# A minibinder against the immunity protein Imm1

## The starting design

The starting design was a 68-residue minibinder modelled with its strands and loops lying against the immunity protein Imm1 from Actinopolyspora. All structures and effects described here were computed from models of the interface, and none was measured.

Target sequence: MILNASIANKEFQSAEQAEALIEQLLYTDHSSWESRLYVTETFIGPDEVDEDWLPPPPPHEVTLAVDPEAGYGAIRWIGITVEDTGPYVTHNSEAEPEVELLTDGGTPHYFPRSAALPLSDIRNALLEFASNGKRPECVQWQSFDKF

Starting binder: PLFYYKGKNLSYYEEDGRIYIYVNGREWDVVAAEVVKSIEVIDETKDTFVLKINFKFGTRSYKFKKKQ

Predicted starting complex, target first:
């Protein structure tokens, strides 16, 4: 499994060993742009694209925003297969931290404050996602109707 | 309404909440019908076509070469 990330609209990285990329994501400033993540079985690159065959897109659209100074982040899951469509966002059953976390820096749109989780929970969720490409079970989720 | 299209270079059909998409006679992808608003096919040139999937969360377009 390969973790692929568009990091706060700054750069794109892919990693087979996800830990370092996840730490980079957690320390990146998301105050202007969200990160987009997806998992693939093979690396995505121009040399891997057949002229006669375009591979299908990843079966999910994952949005991450992190405030490293406040120590919170949030994740949005949108699946395009019947396994798990969503949309869902992370759910904090303990608190509603006062942080601004973007789902879309261009509009803009924001996560609800009840989606903000401590960075340790976000790290664990991203590690699980990187391992299997599925919505992490190690955090709680809530329905979210905004796209 | 059910999604259905049968053409030379693209076909798709809906079954059990899934849309099965075939490109140039080969299964390309399977997507959940509940997140799809519409699907469009655009014959761009004699050699290419565009599959445009209008998801509830946004539109994605894929350009393919036609096979003879």
């Amino acid at each position: 499994m390969i973790l692929n990330a568009s990091i706060a609209n700054k750069e794109f990285q892919s990693a087979e060993q996800a830990e370092a990329l996840i730490e980079q994501l957690l320390y990146t400033d998301h105050s202007s742009w969200e990160s987009r993540l997806y998992v693939t079985e093979t690396f995505i690159g121009p040399d891997e694209v057949d002229e006669d065959w375009l591979p299908p897109p990843p079966p999910h659209e994952v949005t991450l925003a992190v405030d490293p100074e406040a120590g919170y982040g949030a994740i949005r899951w949108i699946g395009i297969t019947v396994e798990d469509t969503g949309p869902y966002v992370t759910h904090n059953s303990e608190a509603e931290p006062e942080v601004e976390l973007l789902t879309d820096g261009g509009t803009p749109h924001y996560f609800p404050r009840s989606a903000a989780l401590p960075l340790s929970d976000i790290r664990n969720a991203l590690l699980e996602f990187a391992s299997n490409g599925k919505r992490p079970e190690c955090v709680q989720w809530q329905s979210f109707d905004k796209f | 309404p059910l999604f259905y299209y049968k053409g030379k270079n693209l076909s798709y059909y809906e079954e059990d909440g899934r849309i099965y998409i075939y490109v140039n006679g080969r299964e390309w992808d399977v997507v959940a019908a509940e997140v799809v608003k519409s699907i469009e096919v655009i014959d761009e040139t004699k050699d290419t076509f565009v599959l445009k999937i209008n998801f509830k969360f946004g539109t994605r377009s894929y350009k393919f070469k036609k096979k003879q």

The binder sat across two neighbouring areas. On a proline-rich target loop, binder Trp28 touched Trp53, Pro56 and Pro57 and hydrogen-bonded to the backbone of Leu54, while binder Tyr62 and Phe64 rested on that leucine. Around target Ile80 lay binder Ala32, Val35, Phe55 and Phe57, the last also reaching target Glu61, Ile78 and Phe147. Binder Arg60 formed a salt bridge with Glu61.

Each step made replacements in the working design, meaning the best one so far, and was compared with it.

## Step 1: E27L+Y62I

E27L+Y62I was predicted to be very harmful. Binder Glu27, in strand 4, had only grazed target Trp53, whereas Tyr62, in strand 7, had covered target Leu54 and Pro57. The variant could not be placed reliably. Losing a flat ring beside a proline was a plausible cause, although the replacements were not tested separately.

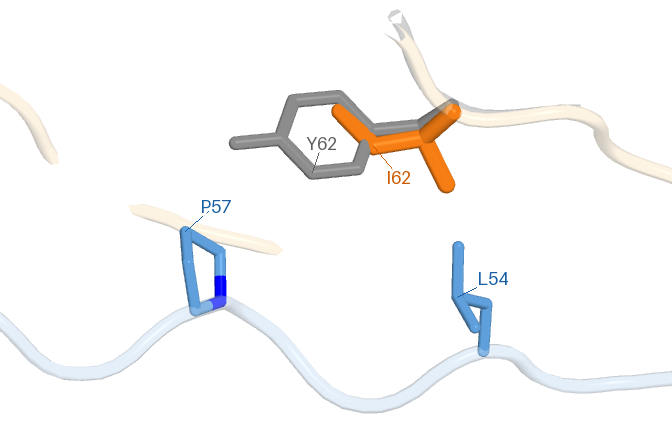
Y62I is overlaid on the earlier pose near target Leu54 and Pro57, with the old side chain gray, the new one orange and target residues blue. Each close-up shows one of several predicted models, with close polar atoms joined by dashes; some don't hold up in repeat predictions, and the text doesn't count them.

## Step 2: R26L+V30Y

R26L+V30Y brought a large predicted loss. In binder strand 4, Arg26 had leaned on target Trp53 and Val30 had just reached target Thr81. No dependable pose emerged. Leucine lacks arginine's reach and charge, and tyrosine needs much more room than valine, so either could have been responsible.

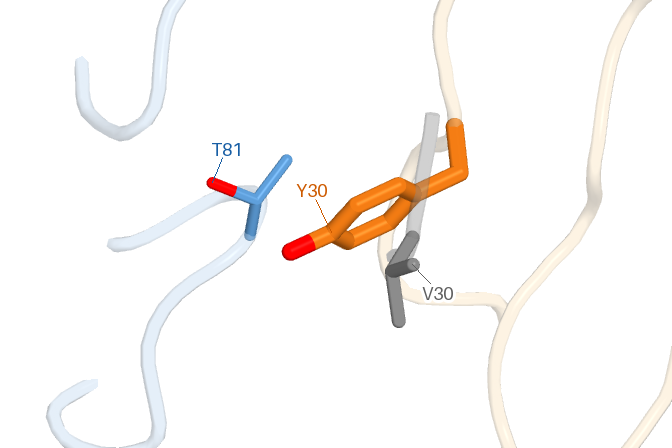
V30Y is shown beside target Thr81.

## Step 3: E34K+K56I

E34K+K56I was expected to enhance affinity. Binder loop residue Glu34 had hydrogen-bonded to target Thr85; lysine still lay against that threonine but bonded to the backbone of Gly86 instead. Binder Ile56, also in a loop, kept the contact that Lys56 had made with target Phe147, giving the ring a wholly nonpolar partner. Either change may have offset the loss of binder Val35's contact with Ile80 and Phe57's with Phe147. Both entered the working design.

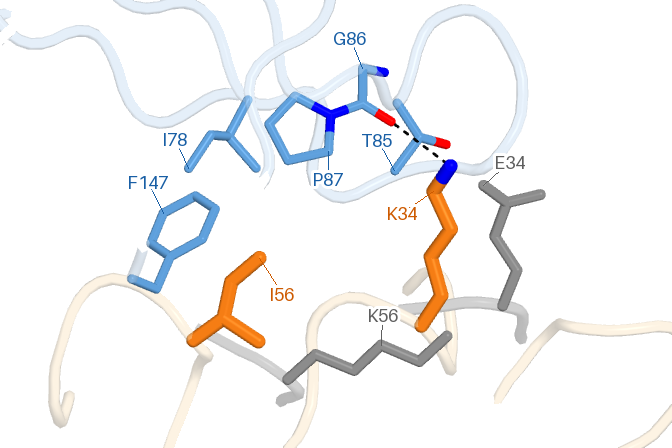
E34K and K56I are shown with target Ile78, Thr85, Gly86, Pro87 and Phe147.

## Step 4: D29M+K65R

The D29M+K65R variant was predicted to bind more tightly. In binder strand 4, Asp29 had sat against target Pro56, and methionine lay on Pro57 and Pro58, probably a better match for their nonpolar rings. Position 65, in strand 7, stayed peripheral, brushing target Val49 in place of Glu51 and Asp52.

The pose also shifted, which made credit hard to assign. Binder Val23 and Trp28 settled on target Leu54, and Arg26 bonded to the backbone of target Asp52. Trp28 gave up Pro56 and its hydrogen bond to Leu54, and binder Arg18 left target Val82. Both replacements were carried forward.

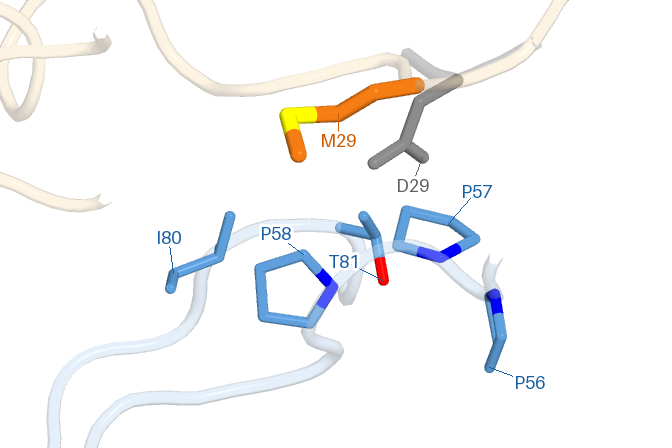
D29M is shown with target Pro56, Pro57, Pro58, Ile80 and Thr81.

## Step 5: W28L+F57L

W28L+F57L was expected to hurt badly. Binder Trp28 had spanned target Leu54 and Pro57 while bonding to the backbone of Pro55, and Phe57, in a binder loop, had covered target Glu61, Ile78 and Ile80. With leucines there, the model found no convincing placement. Leucine is smaller than either aromatic residue and has no side-chain hydrogen-bond donor, so both areas may have suffered.

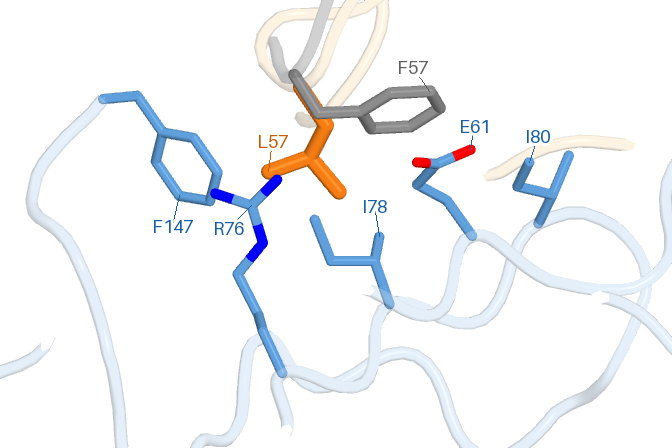
F57L is overlaid on the earlier pose among target Glu61, Arg76, Ile78, Ile80 and Phe147.

## Step 6: I56V+F57G

A large loss was predicted for I56V+F57G. Binder Val56 still met target Phe147, but Gly57 surrendered the packing on target Glu61, Ile78 and Ile80 and offered only a backbone hydrogen bond to Arg76. Binder Met29 picked up target Thr81, and Arg60 moved away from the like charge of target Arg36. These compensations apparently could not make up for the missing ring.

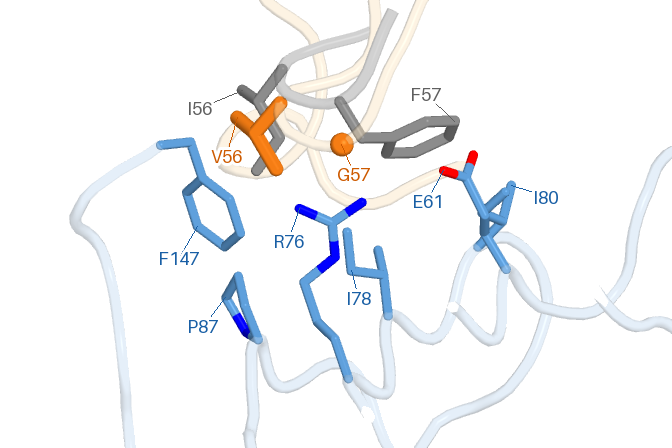
F57G and I56V are shown with target Glu61, Arg76, Ile78, Ile80 and Phe147.

## Step 7: M29F+I56M

With M29F+I56M, binding was predicted to be much weaker. Binder Phe29 touched target Pro56, Pro57 and Ile80 but left Pro58, and Met56 scarcely reached target Phe147. Binder Arg26 and Trp28 moved onto target Trp53, losing their backbone hydrogen bonds, while Val23 left Leu54 and Arg18 regained Val82. The rigid ring may have displaced the strand, though the looser contact at position 56 could also have mattered.

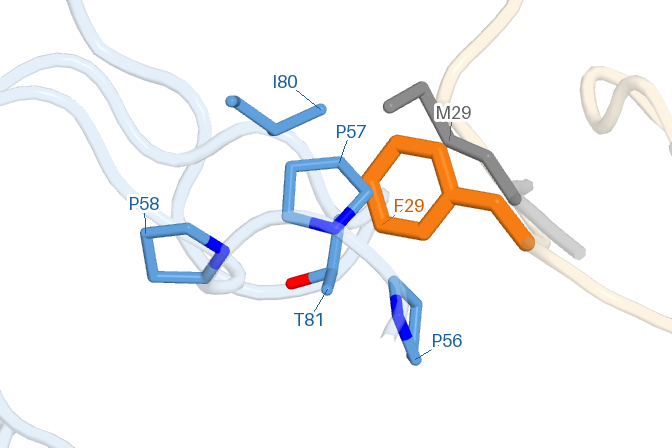
M29F is shown with target Pro56, Pro57, Pro58, Ile80 and Thr81.

## Step 8: F57L+R60K

F57L+R60K was expected to reduce affinity sharply. Binder Phe57 had packed against target Glu61, Ile78 and Ile80, and Arg60, in strand 7, had paired with Glu61 despite lying near target Arg36. The variant's position was uncertain. Lysine preserved the charge, and F57L had also featured in step 5, so suspicion fell on the lost ring, without clearing R60K.

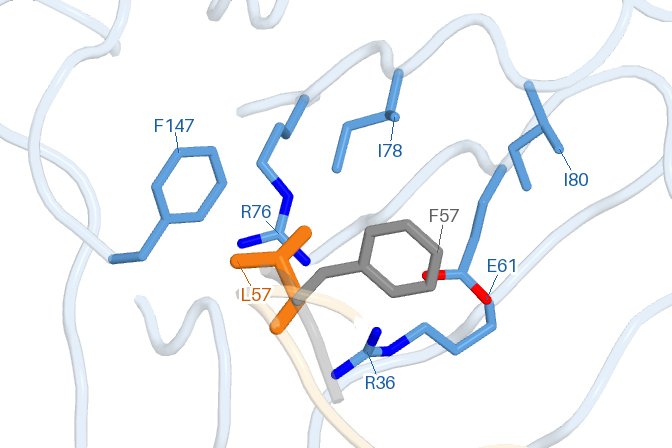
F57L is shown with target Arg36, Glu61, Arg76, Ile78, Ile80 and Phe147.

## Step 9: V31E+R65Y

V31E+R65Y was predicted to be strongly harmful. Binder Val31, in strand 4, had rested on target Ile80, while Arg65 had only skimmed target Val49. No trustworthy pose was obtained. Putting a carboxylate against isoleucine seemed the likelier problem, since it would lose water without gaining a polar partner.

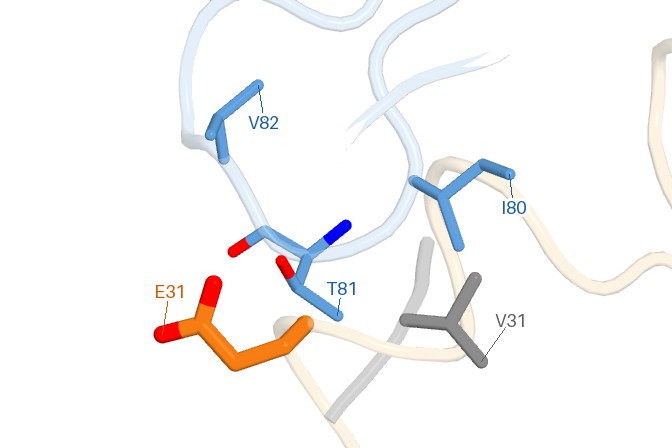
V31E is overlaid on the earlier pose beside target Ile80, Thr81 and Val82.

## Step 10: V31Q+F55H

The predicted loss from V31Q+F55H was large. Binder Val31 and Phe55, the latter in strand 6, had both pressed on target Ile80, and the variant had no well-defined pose. Although glutamine and histidine are usually uncharged, both are polar, suggesting that this patch needed hydrocarbon partners.

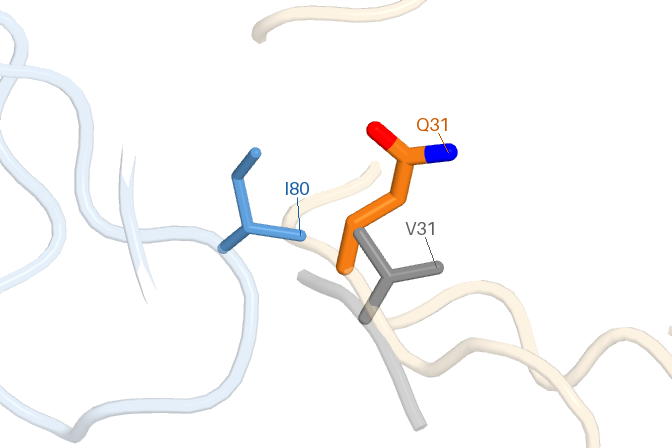
V31Q is shown beside target Ile80.

## Step 11: R18V+F55N

R18V+F55N was expected to weaken binding greatly. Binder Arg18, in strand 3, had made only glancing contact with target Glu83, whereas Phe55 had packed on target Ile80. The complex could not be modelled with confidence. A small polar amide was probably a poor substitute for the phenyl ring, either against Ile80 or within the binder's own fold.

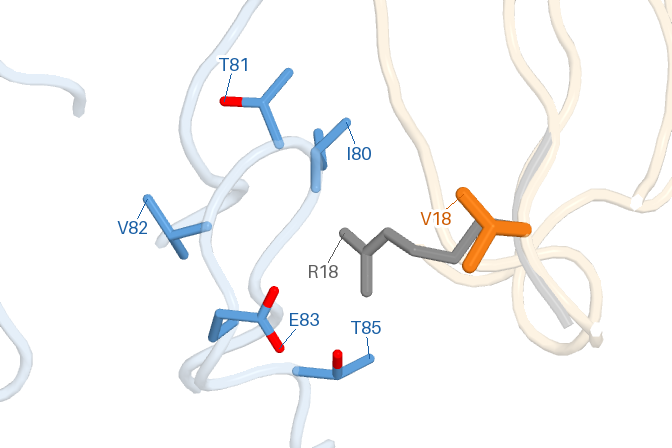
R18V is overlaid on the earlier pose near target Ile80, Thr81, Val82, Glu83 and Thr85.

## Step 12: F57H+R65F

F57H+R65F was predicted to bind more weakly. Binder His57 kept target Ile78 but lost Glu61 and Ile80, and Phe65 came to lie on target Glu51. Binder Arg26 and Trp28 shifted onto target Trp53, with Trp28 bonding to the Leu54 backbone; the packing of Val23 and Trp28 on Leu54 disappeared, as did Arg26's bond to Asp52. The smaller, more polar ring seemed only a partial stand-in for phenylalanine.

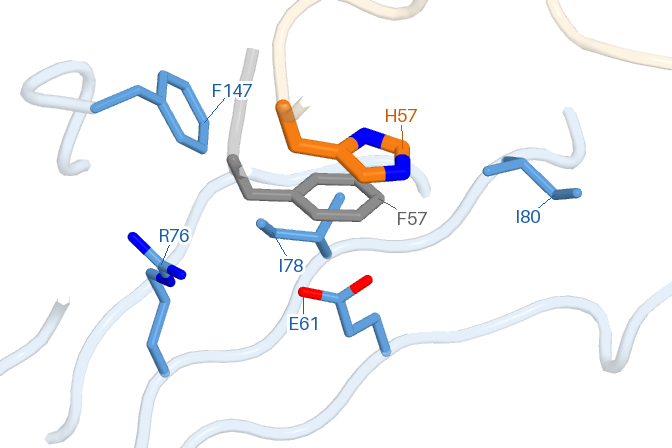
F57H is shown with target Glu61, Arg76, Ile78, Ile80 and Phe147.

## Step 13: M29Q+F64D

M29Q+F64D was expected to hurt severely. Binder Gln29 touched target Pro57 and bonded to its backbone but lost Pro58, as did binder Tyr62. In strand 7, Phe64 had covered target Leu54 and Pro55, whereas aspartate hardly reached Leu54. Binder Val23 moved from Leu54 to Trp53, and Arg26 lost its bond to Asp52. New hydrogen bonds, including one from Trp28 to Leu54, apparently could not replace the nonpolar cover.

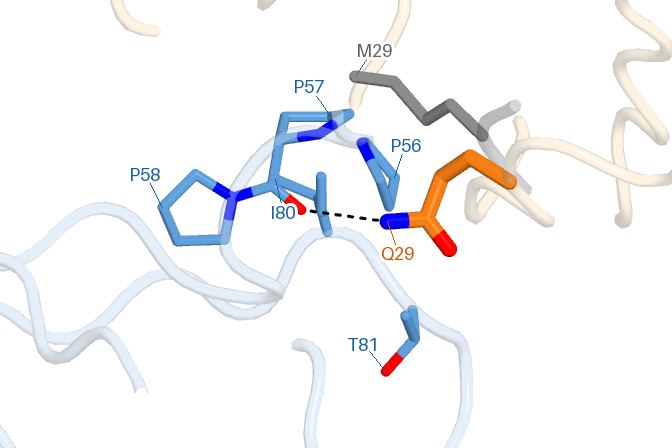
M29Q is shown with target Pro56, Pro57, Pro58, Ile80 and Thr81.

## Step 14: V35L+Y62F

V35L+Y62F produced a large predicted gain. Binder loop residue Val35 had touched target Ile78, and the longer leucine reached Thr85 as well. Binder Phe62 stayed on target Pro58 as tyrosine had, and Met29 added a contact with target Ile80. Fuller packing and the removal of a hydroxyl from nonpolar surroundings may both have contributed, although these modest contact changes did not fully explain the size of the effect. Both replacements joined the working design.

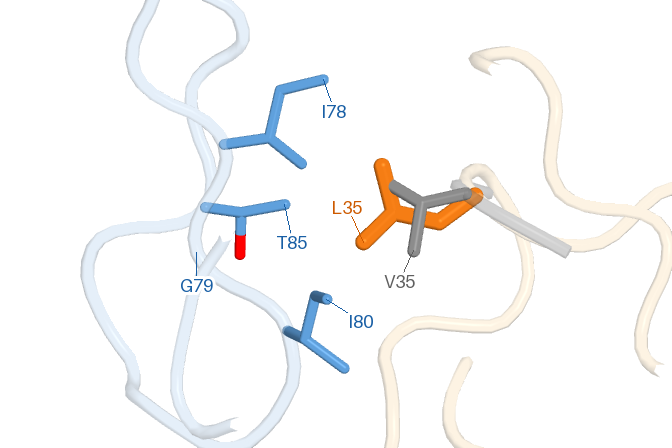
V35L is shown with target Ile78, Gly79, Ile80 and Thr85.

## Step 15: A32E+F64V

A32E+F64V was expected to reduce affinity. Binder Ala32, in strand 4, had by now only light contact with target Ile80 and Thr85, and glutamate packed against Thr85. Binder Val64, however, lost target Pro55 and merely brushed Leu54, while Arg26 lost its bond to Asp52. Together with step 13, this suggested that position 64 needed size as well as hydrophobicity.

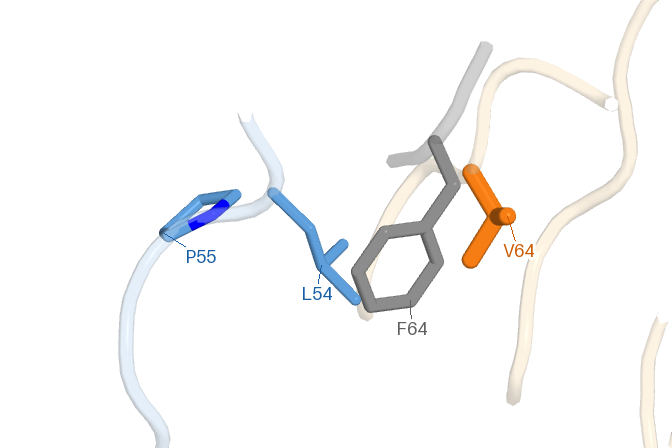
F64V is shown with target Leu54 and Pro55.

## Step 16: F55Y+R65L

F55Y+R65L was predicted to be highly harmful. Binder Tyr55 retained little of phenylalanine's contact with target Ile80. Arg65 had had no stable partner, and leucine only grazed target Glu51. Binder Arg60 also came near the like charge of target Arg76. The added hydroxyl may have pushed the ring out of place, although removing a positive charge near an acidic target loop could also have been costly.

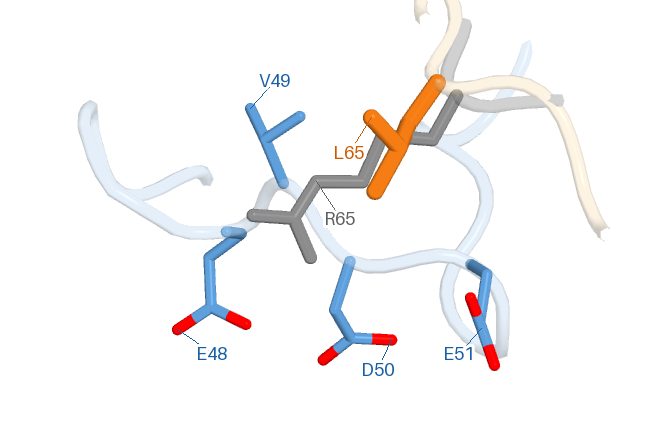
R65L is shown near target Glu48, Val49, Asp50 and Glu51.

## The final design

The best design came from step 14 and carried D29M+E34K+V35L+K56I+Y62F+K65R. Its interface was modelled with confidence, and it was predicted to bind much more tightly than the starting design.

Final binder: PLFYYKGKNLSYYEEDGRIYIYVNGREWMVVAAKLVKSIEVIDETKDTFVLKINFIFGTRSFKFRKKQ

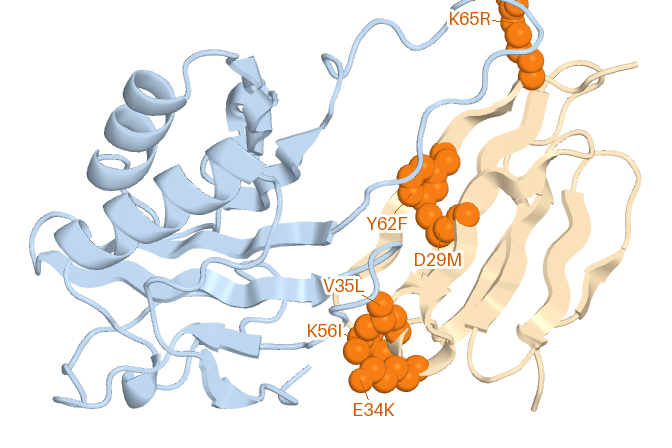
The final complex is shown with the target pale blue, the binder pale orange and side chains that differ from the start as orange spheres.

## What Imm1 wants from a binder

The predictions favored nonpolar cover over two target areas, although paired replacements left each position's share an inference. Around target Ile78 and Ile80, the preferred binder residues were Phe55 and Phe57, with aliphatic Val31 and Leu35 alongside and Ile56 against target Phe147. Along the target loop from Leu54 to Pro58, they were aromatic Trp28, Phe62 and Phe64, supported by Val23 and a flexible Met29.

Polar contacts framed this packing. Binder Arg26, Trp28 and Lys34 bonded to the target backbone at Asp52, Pro55 and Gly86, respectively, while Arg60 and Lys67 formed salt bridges with target Glu61 and Asp52.

The predictions argued against shrinking the aromatic residues at binder positions 28, 57, 62 and 64, and against polar groups at 31 and 55, even a tyrosine hydroxyl at 55. Variants with phenylalanine or glutamine in place of Met29, or an uncharged residue in place of Arg65, also fared worse. The favored changes kept the aromatic rings and improved the fit around them.